Antibody mutations at the PqqD interface

The starting design is an antibody Fv with its heavy chain (HC) against the helices of Nocardioides coenzyme PQQ synthesis protein D (PqqD) and its light chain (LC) against the strands. All structures and effects here come from computation, not experiment.

Target: MRIVRRPVTDELLIDGELVVLIDDQVLVLSEVASTALHGLVTDVWTSSEDLTACLEASVGLPEEGESAVFALVSSLESAGLVDVDR

Starting design: VH: EVQLVESGGGLVQPGGSLRLSCVASGLSLNEYYPSWVRQAPGKGLEWVSAIEALFGNTYYSDSVKGRFTISRDSSMNTLYLQMDSLRVEDTAVYFCARGHDGGGSYANPGNSPFAYWGQGTLVTVSS VL: QSVVTQPPSVSAAPGQKVTISCSGGSFGGIVFIFSWYQQLPGTAPKLLIYDNNKRPSGIPDRFSGSKSGTSATLDITGLQTGDEADYYCGTYDVSLKSWVFGGGTKLTVL

Structure prediction before any mutation:
């Protein structure tokens, strides 16, 4: 699975949590979601393996870490913050 | 039918401990931000603690930090609050709550408002 | 002290409109997203508004929310005697990494 970050209208990082404006909606991202989005680059595809390694190094992973990362990525996709190539 | 049922409240002396439980049915506590919210008699709502369901990160209000511990048993669909070093000001009805299914599951607690609530369990801390 | 402030009470006659404010004060943090809760006497709170202005399924459109800067409002139109309750705003303070509630507003229908 590969993930690419979509552009947002504006963003602000506050103590490890991103506040993003996408269209006319404000989202406040968790530290985990902010770390994931910060580890992605706009218009550059990243493998899910690389994102998982980034999250493990930054925030750690739960026992079912791969499924937790997939759930997180699906949430970011639903919010319009990333695109996913399956 | 969605149901959250709290238990474990009671009378305890200052400095004592209690463990609260919340069992969910028709609703998963393995999603969003399962939380504890309390209400002292005749007072307003006060958020106490939350756990992020995917990665297990915990959040505490400053009033309870270091004294209370939130935890979860995923297989039993149960949320816990271990309360140690209890004070008179901890006297309240304690509600179990969870975020909205249609809210932002990717988000911090701010995008996961409290959509589901239990009936509450009373904790009385008195000497 | 709460990050946000609500008036302690409001009142209006049946059929009228009432507006309840949730204001970021001088002790306010960094807040962007508001929710509103109704608590009828002797019951658990109920979510009325999320994401500033969205209603969960089953909440009538006579309840509406809006946000301006660090402040929010709840409007209740067509006021009914069954609307007598305590109303709370809730928000997440990014600087405190904490959920916060306003002090609550008691609505009396006269």
């Amino acid at each position: 699975m590969r993930i690419v970050r979509r552009p947002v209208t504006d963003e602000l990082l506050i103590d490890g949590e991103l506040v993003v404006l996408i269209d006319d909606q404000v989202l406040v991202l968790s530290e985990v979601a902010s770390t994931a989005l910060h580890g992605l680059v706009t218009d550059v595809w990243t493998s899910s393996e690389d994102l998982t390694a980034c999250l493990e190094a930054s925030v750690g992973l739960p026992e079912e870490g791969e499924s937790a990362v997939f759930a997180l990525v699906s949430s970011l996709e639903s919010a319009g913050l990333v695109d996913v190539d399956r | 039918e969605v149901q959250l049922v709290e238990s474990g409240g009671g009378l305890v002396q200052p400095g004592g401990s209690l463990r609260l439980s919340c069992v969910a049915s028709g609703l998963s506590l393995n999603e969003y931000y399962p939380s504890w919210v309390r209400q002292a008699p005749g007072k307003g709502l006060e958020w106490v603690s939350a756990i992020e369901a995917l990665f297990g990160n915990t959040y505490y209000s400053d009033s309870v930090k270091g004294r209370f511990t939130i935890s979860r048993d995923s297989s039993m669909n149960t949320l816990y609050l271990q309360m140690d070093s209890l004070r008179v000001e901890d006297t309240a009805v304690y509600f179990c709550a969870r975020g909205h299914d249609g809210g932002g599951s990717y988000a911090n607690p701010g995008n996961s408002p409290f959509a589901y609530w239990g009936q509450g369990t009373l904790v009385t801390v008195s000497s | 002290q709460s990050v946000v402030t609500q008036p302690p009470s409001v009142s209006a006659a049946p059929g009228q409109k009432v507006t309840i404010s949730c204001s970021g004060g001088s002790f306010g943090g960094i807040v962007f997203i508001f929710s509103w809760y109704q608590q009828l006497p002797g019951t658990a709170p109920k979510l009325l508004i999320y994401d500033n202005n969205k209603r969960p399924s089953g909440i009538p459109d006579r309840f509406s929310g809006s946000k301006s800067g660090t402040s929010a409002t709840l409007d209740i139109t067509g006021l009914q005697t069954g609307d007598e309750a305590d109303y709370y705003c809730g928000t997440y303070d990014v600087s405190l990494k904490s959920w916060v509630f306003g002090g609550g507003t008691k609505l009396t229908v006269l």

Numbering is sequential along each chain, and residues without HC or LC belong to the target. HC F55 sits in a hydrophobic patch formed by V32, P62, A68, V69 and L72, with HC L54 nearby on A71. HC Y106 lies against L27, L29, S75 and A79, while HC N108 and HC N111 hydrogen-bond to the backbone of V28. LC F32 covers I14, V19, V26 and V28. LC Y92 hydrogen-bonds to E17, and LC K97 bonds to the backbone of D15 and forms a salt bridge with E31.

Each step is built on, and compared with, the best design so far. Its mutations are carried forward only if it ranks higher.

Step 1. Do HC F55D, HC S105G and HC Y106L loosen the hold on the target?

Result: Yes, the predicted hold is greatly reduced. The variant has no reliable placement, so its contacts are unknown. Aspartate would bring charge into the hydrophobic patch around HC F55, a plausible cost, though the mutations cannot be separated.

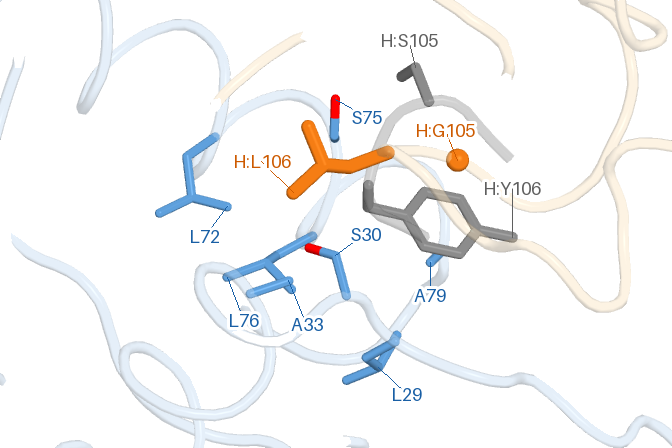
HC Y106L and HC S105G near L29, S75 and A79, with old side chains gray, new ones orange and target residues blue. These views use one predicted model apiece and draw its polar contacts as dashes; a bond that most other predictions lack is treated as absent in the text.

Step 2. How does a variant with HC L54H, LC F32Y and LC K97R stack up against the best design so far?

Result: Far behind in predicted binding, with no dependable pose. Arginine keeps the charge that pairs with E31 but changes its geometry. The other mutations add polar groups beside A71 and the hydrophobic strand face.

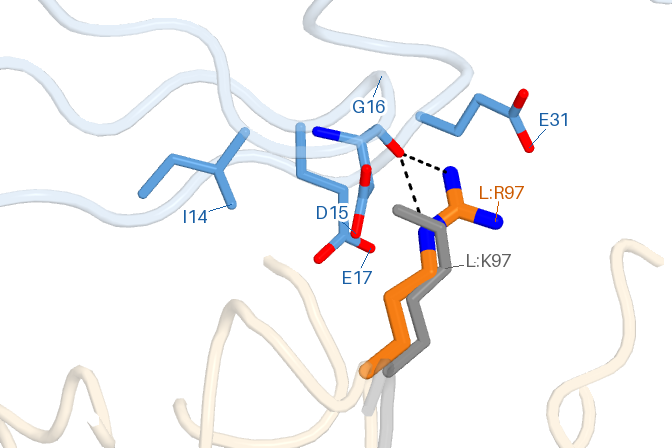
LC K97R near D15, E17 and E31.

Step 3. Which tag fits HC L54V, HC F55H, HC Y59R and LC Y92I: better, worse or tie?

Result: Worse by a wide predicted margin, and the binder's position is unresolved. Isoleucine cannot make the hydrogen bond from LC Y92 to E17, and histidine is a more polar partner for V32 and L72. Either could contribute.

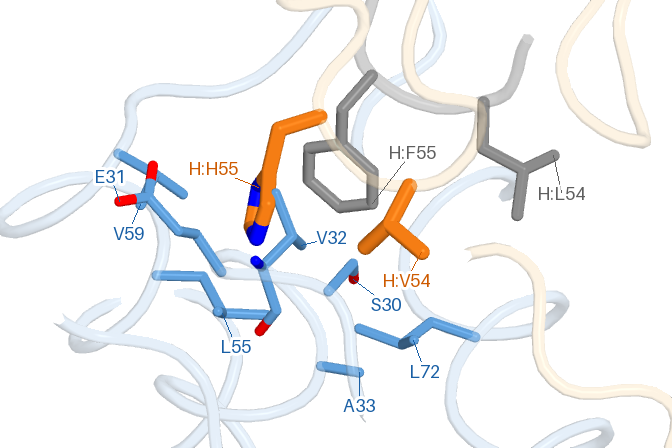
HC F55H and HC L54V near V32, V59 and L72, with the variant laid onto the earlier design's pose.

Step 4. Is combining HC L54Y, LC F32L and LC K97Y neutral for binding?

Result: No, it is predicted to be highly detrimental, leaving no trustworthy pose. Tyrosine lacks the charge that lets LC K97 pair with E31, and leucine offers less surface to the strands than LC F32.

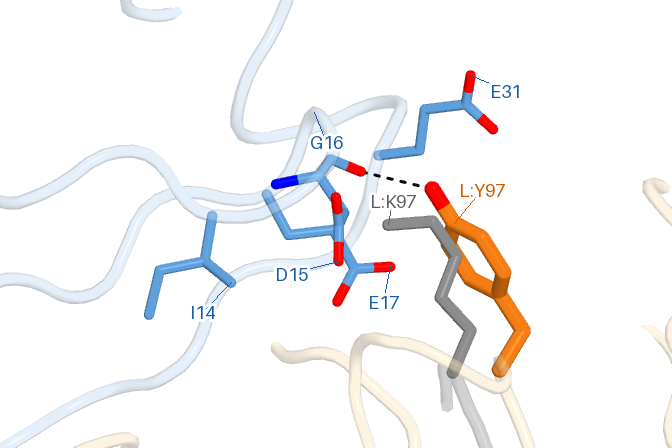
LC K97Y near D15, E17 and E31.

Step 5. Do HC L54Y, HC F55Y and LC Y92K weaken the binder's grip?

Result: Yes, the modelled grip is much weaker, and the docking is uncertain. Lysine might seem a good partner for acidic E17, but it gives up the ring that LC Y92 lays against E17 and V28. Both HC mutations also put hydroxyls near nonpolar surface.

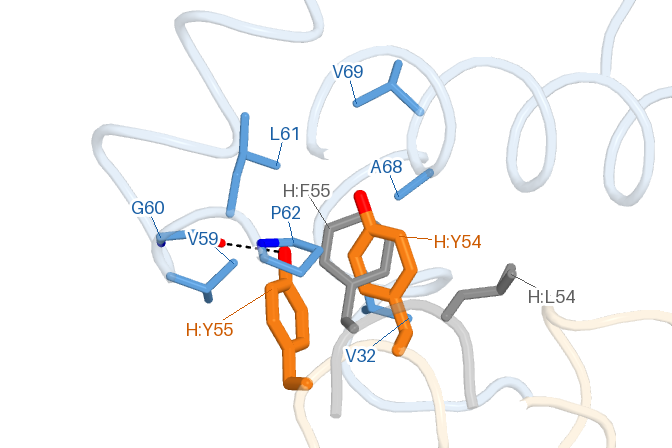
HC F55Y and HC L54Y near V32, P62 and A68.

Step 6. Where do HC L54I, HC F55I, LC F32L and LC K97N leave the design?

Result: Far behind in computed binding, without a clear placement. The hydrophobic positions stay hydrophobic, but aromatic rings and the lysine charge go together. Shape, charge or both may matter.

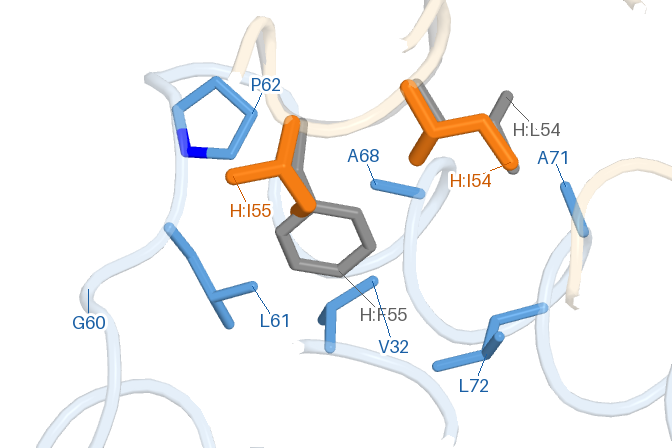
HC F55I and HC L54I near V32, A71 and L72.

Step 7. Is the variant with HC F55Y, HC Y59W and HC N108D better, worse or tied?

Result: Much worse, by prediction, and no convincing pose emerges. HC Y59 only grazes E17 and S30 beforehand, whereas HC F55 packs extensively and HC N108 pairs with the V28 backbone. The responsible mutation cannot be identified.

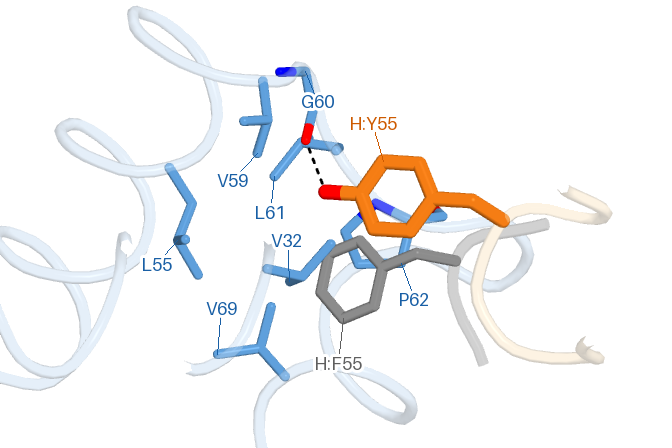
HC F55Y near V32, V59 and P62.

Step 8. Are HC L54I, HC Y59A, LC V94I and LC K97N a neutral set?

Result: No, the expected loss is large, and the pose is undetermined. Isoleucine is a modest enlargement of LC V94 beside I14, but asparagine cannot keep the salt bridge to E31, which is one possible cause.

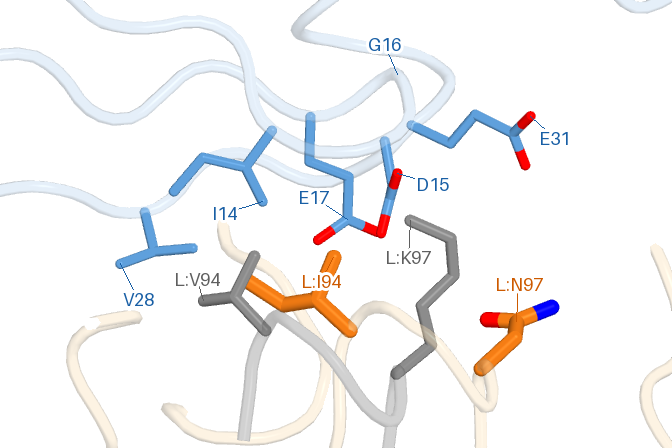
LC V94I and LC K97N near I14, D15 and E31.

Step 9. Do HC G103L, HC S105A and LC I33V reduce the hold?

Result: No, the predicted hold becomes firmer, and all three are carried forward. HC L103 brushes Q25, where glycine had no steady contact. HC A105 turns a glancing contact with S75 into a backbone hydrogen bond, and packing at LC position 33 moves from V28 to V26.

Elsewhere, HC Y106 gains a backbone hydrogen bond with S30, HC N111 bonds to the V26 backbone, and HC L54 reaches A68. This suggests that CDR-H3 settles more closely against the target, though no single mutation can be credited.

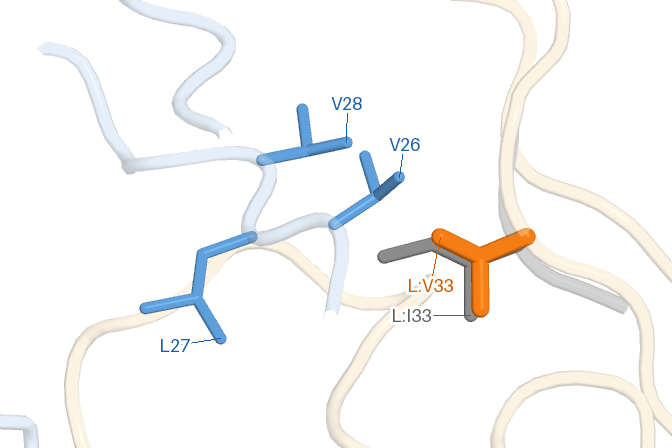
LC I33V near V26, L27 and V28.

Step 10. How do HC N57L, HC G104V and HC A107V compare with the best design so far?

Result: Ahead in predicted binding, so all three are kept. HC N57 only skimmed V32, but leucine rests against E31, V32 and V59, plausibly extending the hydrophobic cluster around HC F55. That ring now reaches V59 and L61, and HC Y59 gains a hydrogen bond to E31. HC V107 packs against L29, which alanine merely brushed, while HC V104 has no steady contact.

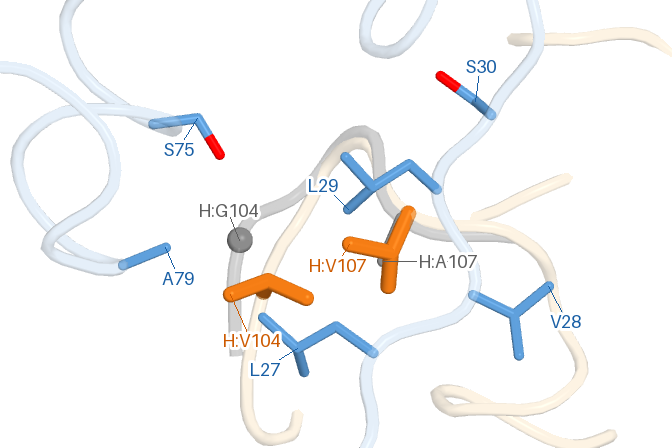
HC A107V and HC G104V near L29, S30 and S75.

Step 11. Would you tag HC L54F, HC V104I, HC Y106R and LC V94I as better, worse or a tie?

Result: Worse, as modelled. HC F54 adds S75 to its contacts, HC I104 reaches L27, and LC I94 adds V28. However, HC R106 loses the tyrosine's bond with S30 and only grazes S75, while HC N108 and HC N111 lose their bonds to V28. The added packing apparently fails to offset a disturbed CDR-H3.

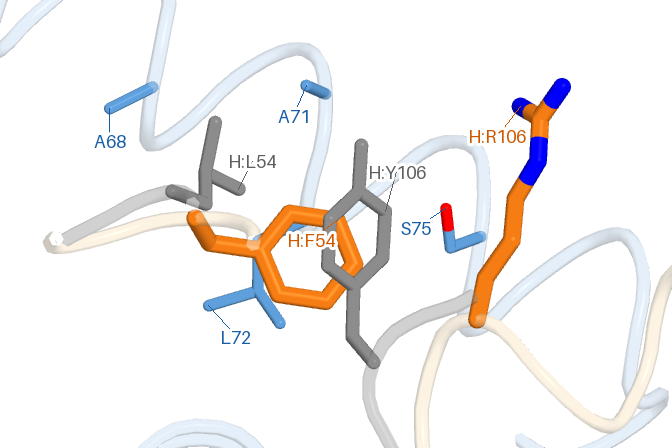
HC Y106R and HC L54F near A71, L72 and S75.

Step 12. Do HC Y106F, LC F32L and LC V94A leave binding unchanged?

Result: No, they are predicted to be detrimental. HC F106 keeps the contacts with S30 and S75, and LC A94 still meets I14. The clearest loss is at LC L32, which no longer holds the strand face that phenylalanine covered, probably for lack of reach. LC V31 picks up V26, but LC D51 loses its hydrogen bond to Q25.

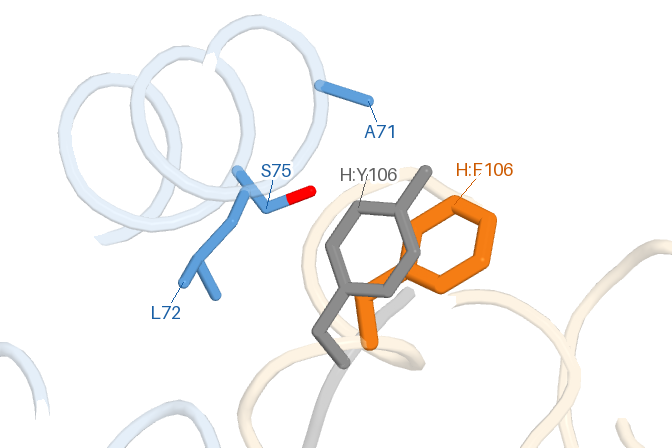
HC Y106F near A71, L72 and S75.

Step 13. Is the hold reduced by HC F55T, HC L57P and LC D51N?

Result: Yes, the computed hold falls sharply. HC T55 keeps only V32 from the ring's broad patch, HC P57 loses the leucine's contacts, and LC N51 no longer hydrogen-bonds to Q25. Bonds to E31 and V28 also disappear. Short side chains probably leave the hydrophobic patch underfilled.

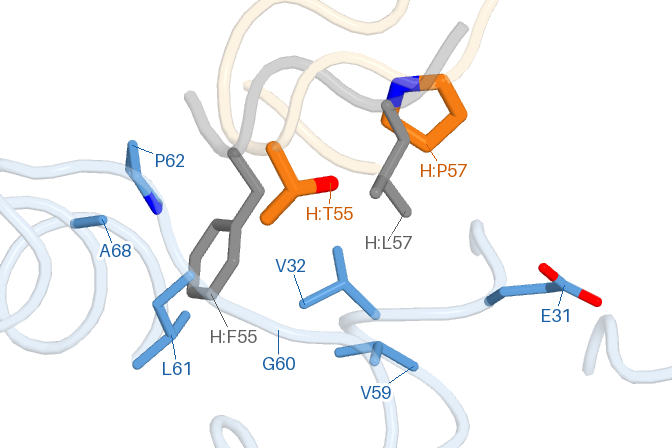
HC F55T and HC L57P near V32, V59 and P62.

Step 14. How does the variant with HC F55Y, HC Y106F and LC V94I measure up?

Result: Behind in predicted binding. HC Y55 keeps V32, V59 and P62 but loses L55, L61, A68 and L72, suggesting that the hydroxyl keeps the ring from seating fully. HC F106 loses the bond with S30, although the same mutation kept it in step 12. LC I94 adds V28, while LC F32 loses it.

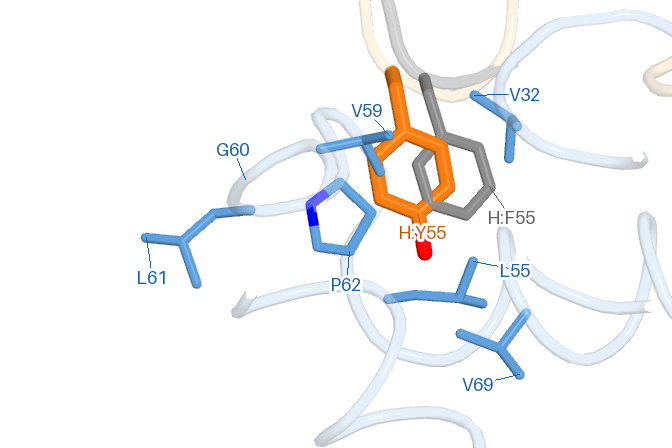
HC F55Y near V32, L55 and V59.

Step 15. Better, worse or tie for HC F55I, HC N111V and LC K54S?

Result: Far worse in the prediction. HC I55 also retains only V32, V59 and P62, so hydrophobicity alone seems insufficient here. Valine cannot make the side-chain hydrogen bonds from HC N111 to the V26 and V28 backbone, and LC S54 gives up a faint contact with Q25. HC V107 gains S75 and L76, but HC N108 loses its backbone pairing.

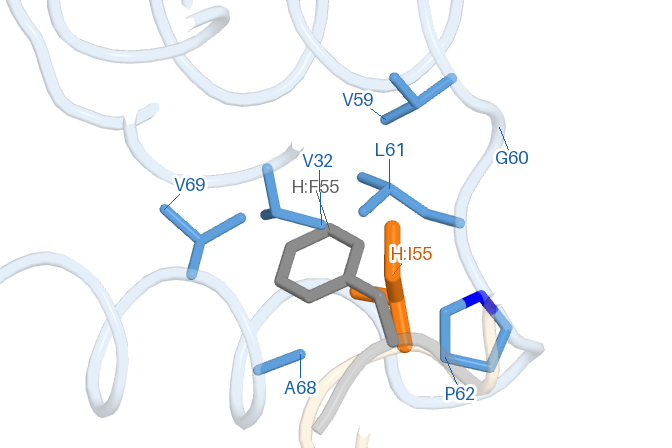
HC F55I near V32, V59 and P62.

Step 16. Is the combination of HC Y33F, HC N108D, HC P109G and LC V33I neutral?

Result: No, it is predicted to be beneficial, and all four are carried forward. HC F33 rests against S30, which tyrosine only grazed, and HC V107 gains S75 and L76. HC G109 comes into light contact with V28 and S30, perhaps because glycine lets the loop rearrange. LC I33, the starting residue restored, skims V26 and V28 as valine did.

Yet HC D108 and HC N111 lose their bonds to V28, LC F32 loses I14, and LC D51 loses its bond to Q25, so contacts do not fully explain the gain. HC N108D also appeared in step 7, which shows how a mutation can occur in both winning and losing combinations.

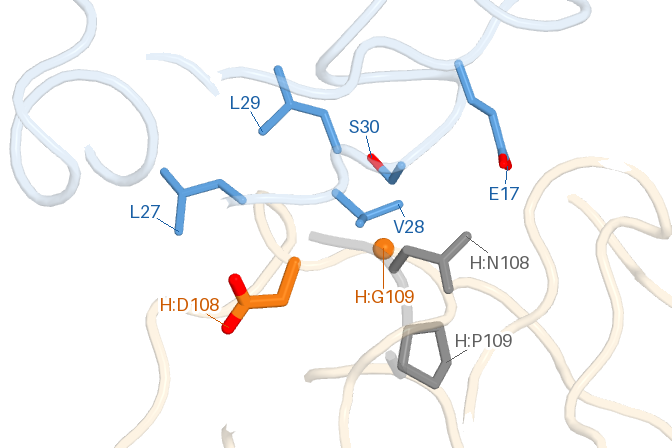
HC N108D and HC P109G near L27, V28 and S30.

Step 17. Do HC L54I, HC N111S and LC V94I make the hold weaker?

Result: Yes, the expected hold is reduced. HC I54 keeps A71 but trades L72 for the smaller A68. HC S111 loses a faint contact with V28, and LC I94 gains no new partner. HC V107 also leaves S75 and L76, so poorer packing along this helix is a plausible cause.

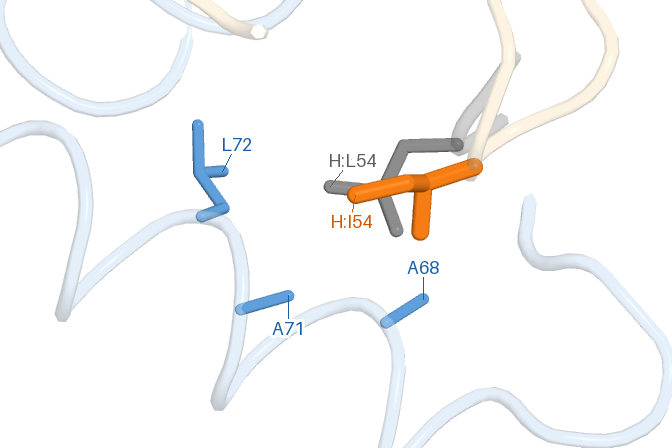
HC L54I near A68, A71 and L72.

The best design overall comes from step 16. Its predicted binding is far better than the start's, with moderate confidence in the modelled interface. It carries HC Y33F, N57L, G103L, G104V, S105A, A107V, N108D and P109G, with the light chain back at its starting sequence.

Final design: VH: EVQLVESGGGLVQPGGSLRLSCVASGLSLNEYFPSWVRQAPGKGLEWVSAIEALFGLTYYSDSVKGRFTISRDSSMNTLYLQMDSLRVEDTAVYFCARGHDGLVAYVDGGNSPFAYWGQGTLVTVSS VL: QSVVTQPPSVSAAPGQKVTISCSGGSFGGIVFIFSWYQQLPGTAPKLLIYDNNKRPSGIPDRFSGSKSGTSATLDITGLQTGDEADYYCGTYDVSLKSWVFGGGTKLTVL

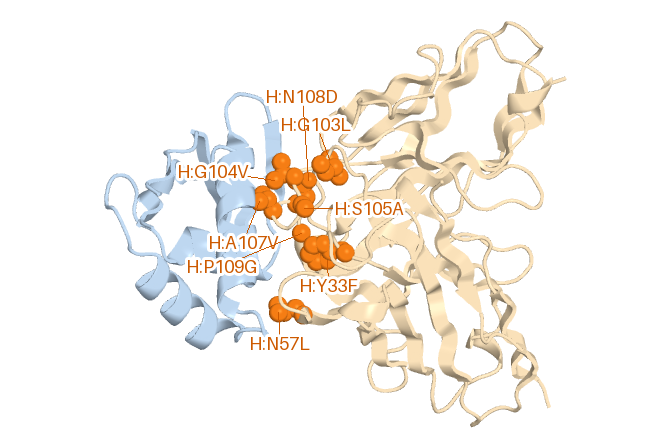
The whole final complex, with the target pale blue, the binder pale orange and side chains that differ from the start as orange spheres.

For this target, the predictions favor a nonpolar aromatic ring at HC F55, filling the patch of V32, L55, V59, L61, P62, A68 and L72. Leucines at HC 54 and HC 57 flank it, HC V107 meets S75 and L76, and HC F33 rests on S30. The acidic residues suit hydrogen-bond donors and positive charge: HC Y59 at E31, LC Y92 at E17, and LC K97 between the D15 backbone and E31. Compact, hydrophobic LC V94 covers I14 and V28.

The predictions argue against polar, charged or nonaromatic replacements for HC F55, and against losing the LC K97 charge. Every variant that changes HC L54, HC Y106, LC F32, LC Y92 or LC V94 also ranks lower. Since mutations always come in groups, these are patterns rather than isolated effects. The gains come from keeping those residues while mostly adding hydrophobic contact at lightly engaged heavy-chain positions.